# Fitting a minibinder to the helical face of a Kribbella metallo-endopeptidase

The site on this ImmA/IrrE family metallo-endopeptidase from Kribbella posed a problem of mixed chemistry. Its helices presented leucine, isoleucine, valine and alanine alongside acidic and basic side chains, so a binder had to cover nonpolar surface without stranding charges away from water. The starting point was a helical minibinder of 81 residues.

Target sequence: MSKESEKTRRLWVALRHQAQLKGFRVVVRSMEATASAYCDYGTKKVVISDRLNPADALARLAHEVGHVYLHTNLSLQDRGIREIEAELFAYAMLADHGIRPDDSLLHYIASWAMRVAPHAPEDLVGTISEQLVPATRQVSVQVHRYLRDHMQPARSGPAEPPFLPSDHDGPVL

Starting binder sequence: DVEEYLRKGGSSKIEEILDRWMAIMIIYKAVKRYREEYGIDVSDPEARREIVRRLMPKLKKKYPKLPDEDLEDLIYKVLDE

Here is the predicted structure of the unmutated complex.
């Protein structure tokens, strides 16, 4: 297994756990061709398309975990701002673990933000930073601790088993 | 290591990412102004070099922790769009 595939698998398991801490199950299943992922707050599910390759599935899971941690209260911001926050959260999670997303993603998010706040991007960044930084720090600490405590590199032991989902989780991609 | 990560504040990547994101938006505004108000053809190699020359001092002052190479890459990516 490549070092990149191992990073993807480890981060997937750790991020799934962060959703589980908030009562969400991660389910991988067939979806419409144009759909990739969503959060269902009523059923407490994060749904990821089974057509995504592992890297794209990880990015979509990270985005949905951003929603789980940033957007669970009633005082939600505009939908456009919420999606920007979730994308920046996902970018940071991947980057923190050496899975650097393409810089083009930051440029895409910037063009999107300029549509939302064309006159005062500094104010938008300030607003987003107030919510995003504490949530990203919280989840990053929890992910690092999880990886340390539950996913140590294998030694000369039995062959590493495949990931085993819980009864309520979908299969690992 | 978790302890070293926590000692550094646990958010160093997110703060850098926000700086890069803000820098991109500043560059977008400047390039849009050059194109629309001054009629500059941003595909012209001479114009591209001049835009970089004008923007780099401002970006370096505002984002001193970002490497010069990163700031230059951000400018060129906006110009390539």
């Amino acid at each position: 297994m490549s070092k990149e595939s191992e990073k993807t698998r480890r981060l997937w398991v750790a991020l799934r756990h962060q959703a589980q801490l908030k009562g969400f199950r991660v389910v991988v299943r067939s979806m419409e061709a144009t759909a990739s992922a969503y959060c269902d707050y009523g059923t407490k599910k994060v749904v990821i398309s089974d057509r995504l390759n592992p890297a794209d599935a990880l990015a979509r899971l990270a985005h949905e975990v951003g929603h789980v941690y940033l957007h669970t209260n009633l005082s939600l911001q505009d939908r456009g701002i919420r999606e920007i926050e979730a994308e920046l959260f996902a970018y940071a999670m991947l980057a923190d673990h050496g899975i650097r997303p393409d810089d083009s993603l930051l440029h895409y998010i910037a063009s999107w933000a300029m549509r939302v706040a064309p006159h005062a991007p500094e104010d938008l960044v300030g607003t987003i930073s107030e919510q995003l930084v504490p949530a990203t720090r919280q989840v990053s600490v929890q992910v690092h601790r999880y990886l340390r405590d539950h996913m140590q590199p294998a030694r000369s032991g039995p062959a590493e088993p495949p990931f085993l989902p819980s009864d309520h989780d979908g299969p690992v991609l | 290591d978790v302890e070293e990560y926590l000692r550094k504040g646990g958010s160093s990547k997110i703060e850098e990412i926000l700086d890069r994101w803000m820098a991109i938006m500043i560059i977008y505004k400047a390039v849009k102004r050059y194109r629309e108000e001054y009629g500059i053809d941003v595909s012209d190699p001479e114009a591209r070099r001049e835009i970089v020359r004008r923007l780099m001092p401002k970006l370096k002052k505002k984002y001193p922790k970002l490497p010069d190479e990163d700031l230059e890459d951000l400018i060129y990516k906006v110009l390539d769009e």

All structures and outcomes here were predicted by a model, not measured, and real binding may differ. In each round, a script applied mutations to the working design, meaning the best one up to that point. Mutations always refer to the binder, and residues numbered above 81 always belong to the target.

## Round 1: M25L/L74F

With M25L/L74F, predicted binding was stronger than for the starting design. On binder helix 2, M25 had rested against target A110, M114 and P121, and leucine kept those partners while also reaching E122. On helix 4, L74 had only grazed target H107, whereas phenylalanine lay against both H107 and D103.

Leucine preserved the nonpolar character of position 25, and the larger ring at 74 plausibly closed a gap, although their contributions could not be separated. Binder E16 also gained a salt bridge to target R100. Both mutations were carried forward.

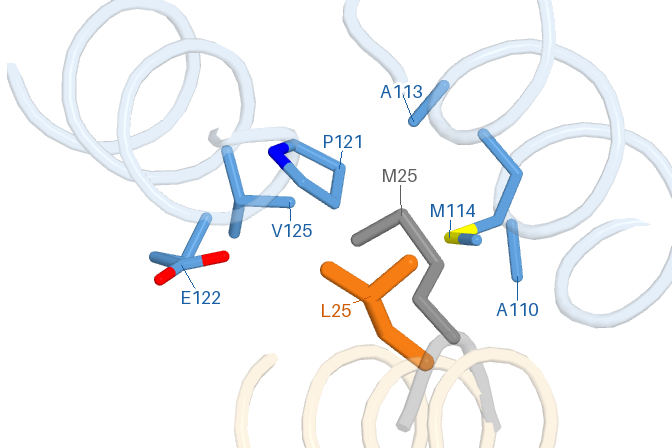
M25L beside target A110, M114, P121 and E122, with the old side chain in gray, the new one in orange and target residues in blue. In every panel, a dashed line is a polar contact in that particular model; some don't hold up in repeat predictions, and the text doesn't count them.

## Round 2: S12H/I24M/E81T

Computed binding went down with S12H/I24M/E81T, and the working design was retained. Methionine at 24, on helix 2, met the same target residues as isoleucine: L106, H107 and A110. In the binder's loops, H12 brushed target R137 where serine had lacked a stable partner, and position 81 remained at the margin of H107.

The E16 salt bridge to target R100 disappeared, while binder Y28 gained a hydrogen bond to H107. Flexible methionine may have been costlier to hold in place than isoleucine, but the contacts identified no clear cause.

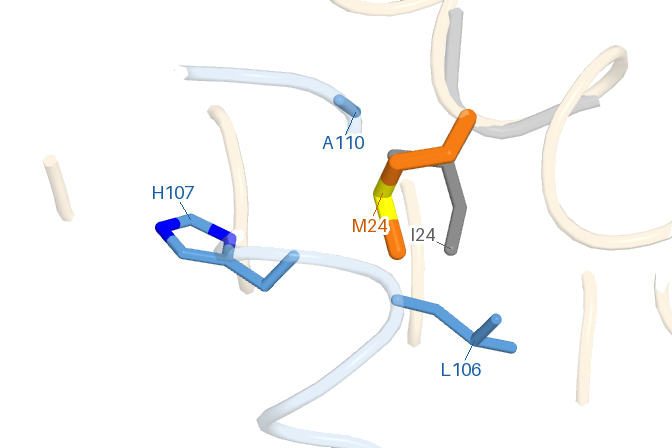
I24M with target L106, H107 and A110.

## Round 3: E15Q/E16A/I24V

The E15Q/E16A/I24V variant was predicted to bind much worse and was discarded. The two helix 2 glutamates had formed salt bridges, E15 with target R137 and E16 with R100. Glutamine only skimmed V133, and alanine made no lasting contact. Valine at 24 still met L106 and H107 but fell short of A110.

Removing charge pairs while shrinking a nonpolar contact probably explained the decline, which a new salt bridge from binder K13 to target D96 did not offset.

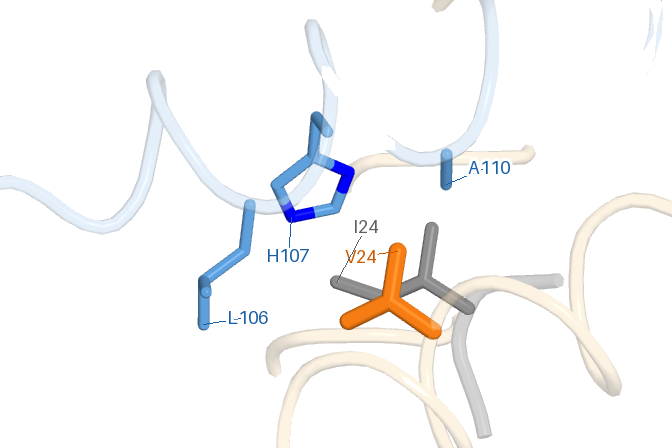
I24V alongside target L106, H107 and A110.

## Round 4: V2G/R20H/K77S

The modelled interface deteriorated sharply with V2G/R20H/K77S, so none was kept. R20, on helix 2, had paired with target D103 and leaned on L106, despite lying near the like charge of R100. The shorter, usually neutral histidine retained only a faint contact with L106.

On helix 1, glycine gave up the packing of V2 against target R148, and on helix 4, serine scarcely reached the H107 that K77 had rested on. All three side chains became shorter, suggesting that reach mattered at one or more of these positions.

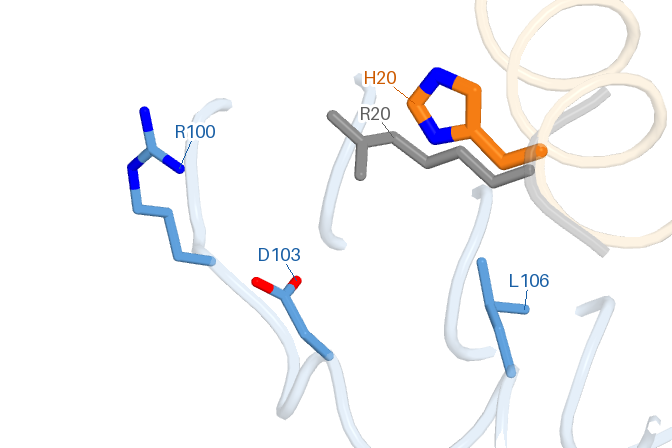
R20H with target R100, D103 and L106.

## Round 5: G9S/I17K/F74L

G9S/I17K/F74L had a strongly negative predicted effect and was dropped. The model could not place this variant reliably, leaving only the old contacts to interpret. I17, on helix 2, had sat against target Y91 and A92, F74 had covered D103 and H107, and loop residue G9 had lightly touched R137.

Putting a charged lysine into a nonpolar contact was a plausible cause, since burying a charge is costly. The other two mutations could also have contributed.

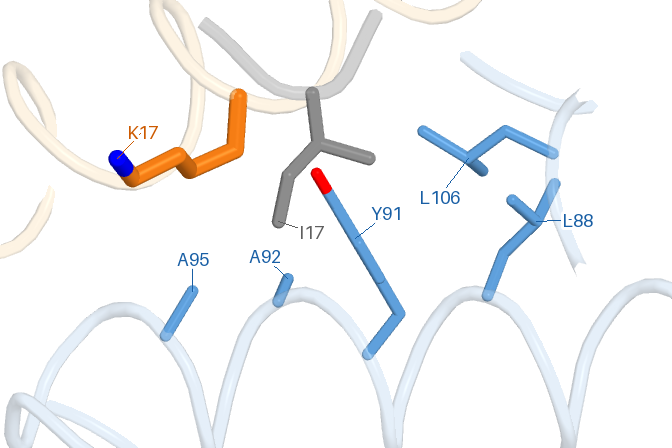
I17K among target L88, Y91, A92, A95 and L106.

## Round 6: G9W/W21F

Predicted binding was weaker with G9W/W21F, and the working design stood. W21, on helix 2, had nestled among target L88, I109, A110, V125 and I128. The smaller phenylalanine ring kept most of that cluster but lost I128. Tryptophan at 9 found no consistent partner, where glycine had been just in reach of R137.

Binder Y5 also lost its hydrogen bond to target S140. Either reduced filling at 21 or the loss of a flexible loop glycine could have been responsible.

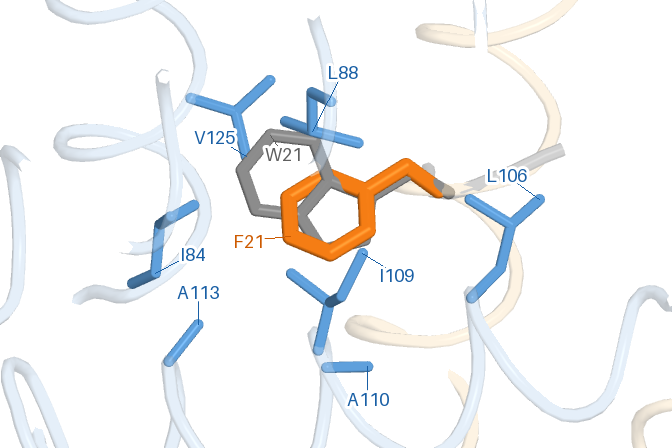
W21F among target I84, L88, I109, A110 and V125.

## Round 7: I14K/K29Y/K32I

Computed binding fell steeply with I14K/K29Y/K32I, all on helix 2, and the set was rejected. No dependable binding arrangement emerged. Previously, I14 had fitted against target A92, L132 and T136. K29 had lain along M114 and P121 while forming a salt bridge with E122, and K32 had made glancing contact with M114.

The variant thus put a charge at a largely nonpolar patch and removed one that had a partner. Both were reasonable explanations, but neither was tested alone.

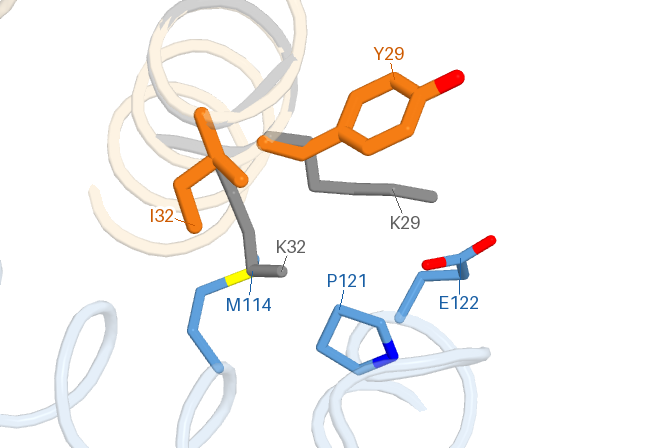
K29Y/K32I near target M114, P121 and E122, with the variant superimposed on the earlier design's pose.

## Round 8: Y5F/S11N

Y5F/S11N left predicted binding about the same and was not adopted. On helix 1, Y5 had hydrogen-bonded to target D96 and S140. Phenylalanine lacked the hydroxyl for those bonds, but stayed against S140 and H144 and added V141. In the loop, asparagine at 11 had a looser contact with R137 than serine had.

The ring at 5 therefore seemed more important than its hydroxyl, perhaps because surface hydrogen bonds mostly replace similar bonds to water.

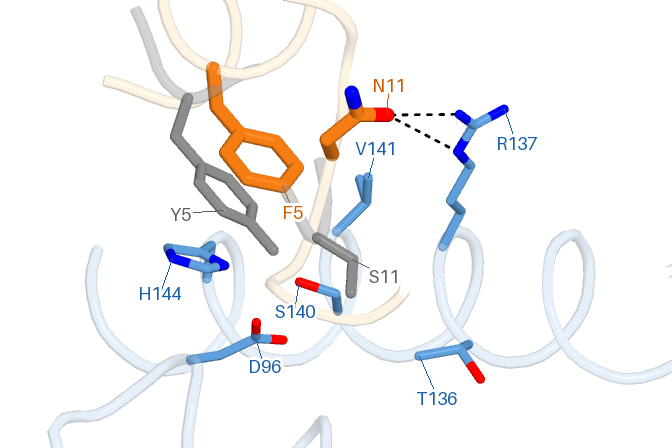
Y5F/S11N with target D96, R137, S140, V141 and H144.

## Round 9: L25N/K29T/F74L

For L25N/K29T/F74L, computed binding was essentially level, and the working design stayed in place. The binder, however, adopted a different pose. L25 had covered target A110, M114, P121 and E122, whereas N25 hovered at the edge of V133 and R137. T29 lost the lysine's packing and its E122 salt bridge, and L74 no longer engaged D103 or H107.

These losses did not explain the unchanged outcome. Because it described another arrangement, it was poor evidence that the original contacts were dispensable.

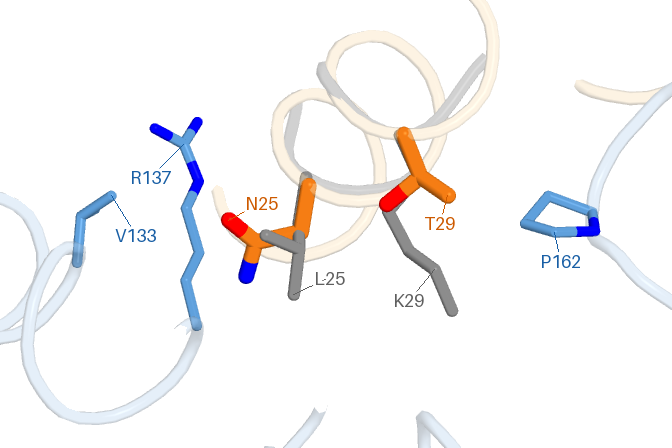
L25N/K29T near target V133, R137 and P162, with the old binder superimposed on the new pose.

## Round 10: S11N/W21F

The predicted effect of S11N/W21F was roughly neutral, and neither mutation was retained. F21 again kept target L88, I109, A110 and V125 while losing I128. This time N11 exchanged the serine's R137 contact for packing against D96 and S140, with a hydrogen bond to S140.

Phenylalanine was evidently tolerable at 21 in this setting. That cast suspicion on G9W in round 6, although the new N11 contacts might instead have compensated for the smaller ring.

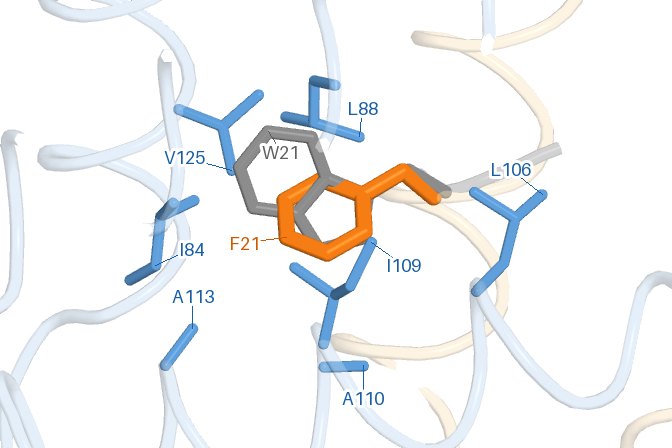
W21F beside target L88, L106, I109, A110 and V125.

## Round 11: G9W/I17F/K77Y

With G9W/I17F/K77Y, predicted binding was far weaker, and the variant was set aside. Unlike isoleucine, F17 reached target L88, L106 and L132, keeping Y91 but leaving A92. Y77 rested on H107 as lysine had, and W9 again had no settled partner.

Contacts along binder helix 1 shifted: Y5 lost its hydrogen bonds and V2 left target R148, while E3 gained salt bridges to R145 and R148. Extra bulk at 9 or 17 may have disturbed how the helices sat, despite the new contacts.

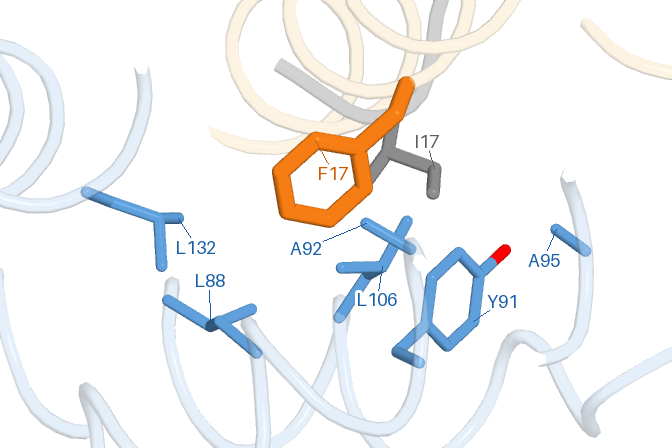
I17F among target L88, Y91, A92, L106 and L132.

## Round 12: E15D/L18M/L25F

The modelled interface deteriorated with E15D/L18M/L25F, so these helix 2 mutations were not kept. Aspartate preserved the salt bridge from position 15 to target R137. Position 18 moved from S129 to L132 and V133, and F25 gained V125 but lost A110.

Elsewhere, binder I14 lost target L132, and E16 lost its pairing with R100. The longer or bulkier side chains may have nudged the helix, though no single mutation could be blamed.

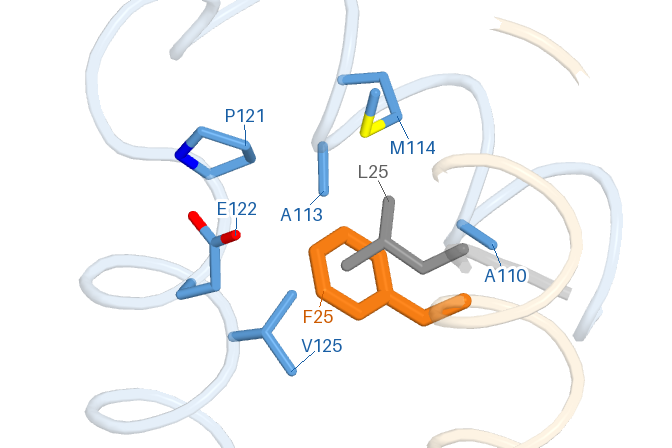
L25F with target A110, M114, P121, E122 and V125.

## Round 13: K8A/S11G/Y28K

Computed binding went up with K8A/S11G/Y28K, and this variant became the working design. On helix 2, Y28 had lain against target A110, S111 and M114. Lysine kept these, added H107 and formed a hydrogen bond to S111. Position 8, on helix 1, had no persistent target contact before or after, and G11 gave up the serine's contact with R137.

Lysine's hydrocarbon stem and polar tip plausibly suited the mixed surface around S111. Binder W21 also gained I84 and A113 while losing V125, so altered seating, perhaps allowed by the loop glycine, could have shared in the benefit.

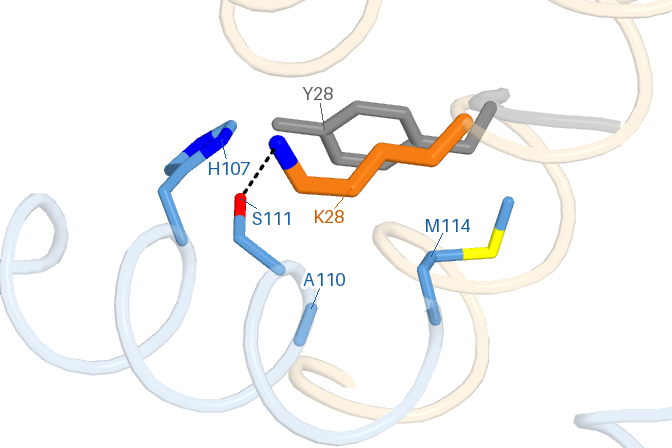
Y28K beside target H107, A110, S111 and M114.

## Round 14: V2H/W21D/K28Q

V2H/W21D/K28Q was predicted to bind far worse than the new working design and was abandoned. W21 had been surrounded by target I84, L88, L106, I109, A110, A113 and I128, but aspartate held none of them. Q28 likewise lost the lysine's packing and hydrogen bond. H2 remained against R148 and formed hydrogen bonds to target R10 and H144, without rescuing the variant.

Replacing a large aromatic group with a small charged one in a hydrophobic pocket was the likeliest cause, although it was not isolated.

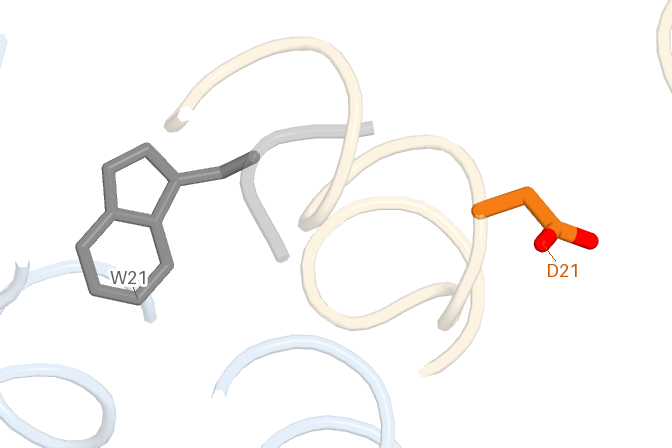
W21D, with the old binder superimposed on the new pose.

## Round 15: V2I/L6F

Predicted binding hardly changed with V2I/L6F, and the working design was kept. On helix 1, I2 retained target R148 but lost the valine's contact with H144, while F6 met V141 just as leucine had. Binder W21 regained V125 and lost A113. The larger side chains found no additional partners, which was consistent with the neutral result.

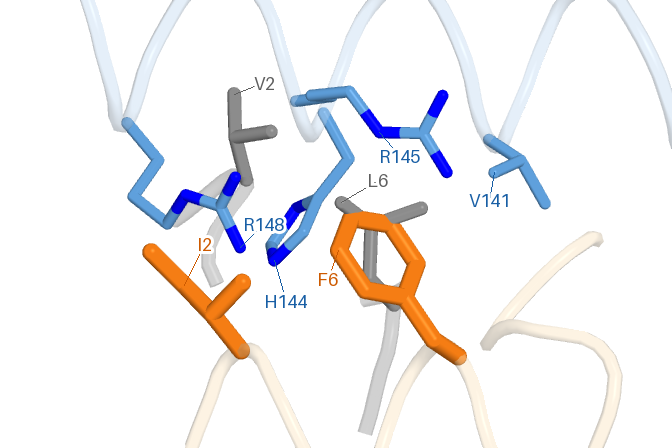
V2I/L6F near target V141, H144, R145 and R148, with the old binder superimposed on the new pose.

## The design carrying K8A/S11G/M25L/Y28K/L74F

The best design combined the mutations of rounds 1 and 13. It was predicted to bind far better than the starting design, and its interface was modelled with confidence.

Final binder sequence: DVEEYLRAGGGSKIEEILDRWMAILIIKKAVKRYREEYGIDVSDPEARREIVRRLMPKLKKKYPKLPDEDLEDFIYKVLDE

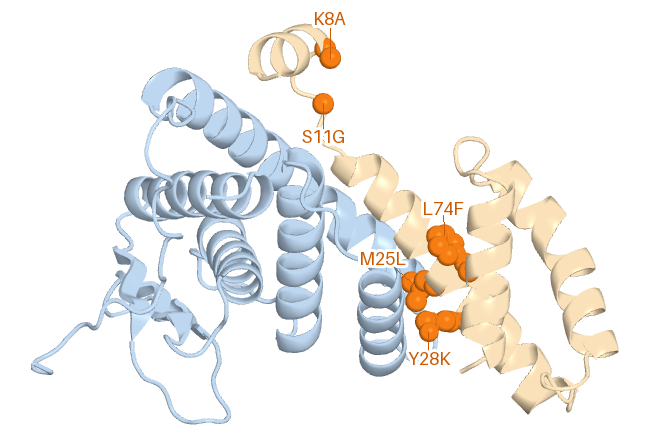
The whole final complex, with the target in pale blue, the binder in pale orange and side chains that differ from the start as orange spheres.

The predictions favored an interface carried by the nonpolar face of binder helix 2. At its center was an aromatic residue at 21, either tryptophan or, in one setting, phenylalanine, facing target L88, I109 and A110. Medium-sized aliphatic side chains flanked it: I14 against L132 and T136, I17 against Y91 and A92, I24 against L106 and A110, and L25 against M114 and P121.

Around that face, the predictions favored long, charged side chains with matching partners: binder E15 with target R137, R20 with D103, K29 with E122, and K28 hydrogen-bonded to S111. On helix 4, F74 and K77 covered target H107. Helix 1 lay along V141, H144 and R148, and accepted either tyrosine or phenylalanine at 5 and somewhat larger nonpolar residues at 2 and 6.

Because mutations always came in groups, the cautions remained inferences. The predictions argued against charges at 14, 17 or 21, added bulk at 17 or 25, replacement of the loop glycine at 9, and removal of the salt bridges bordering the nonpolar face.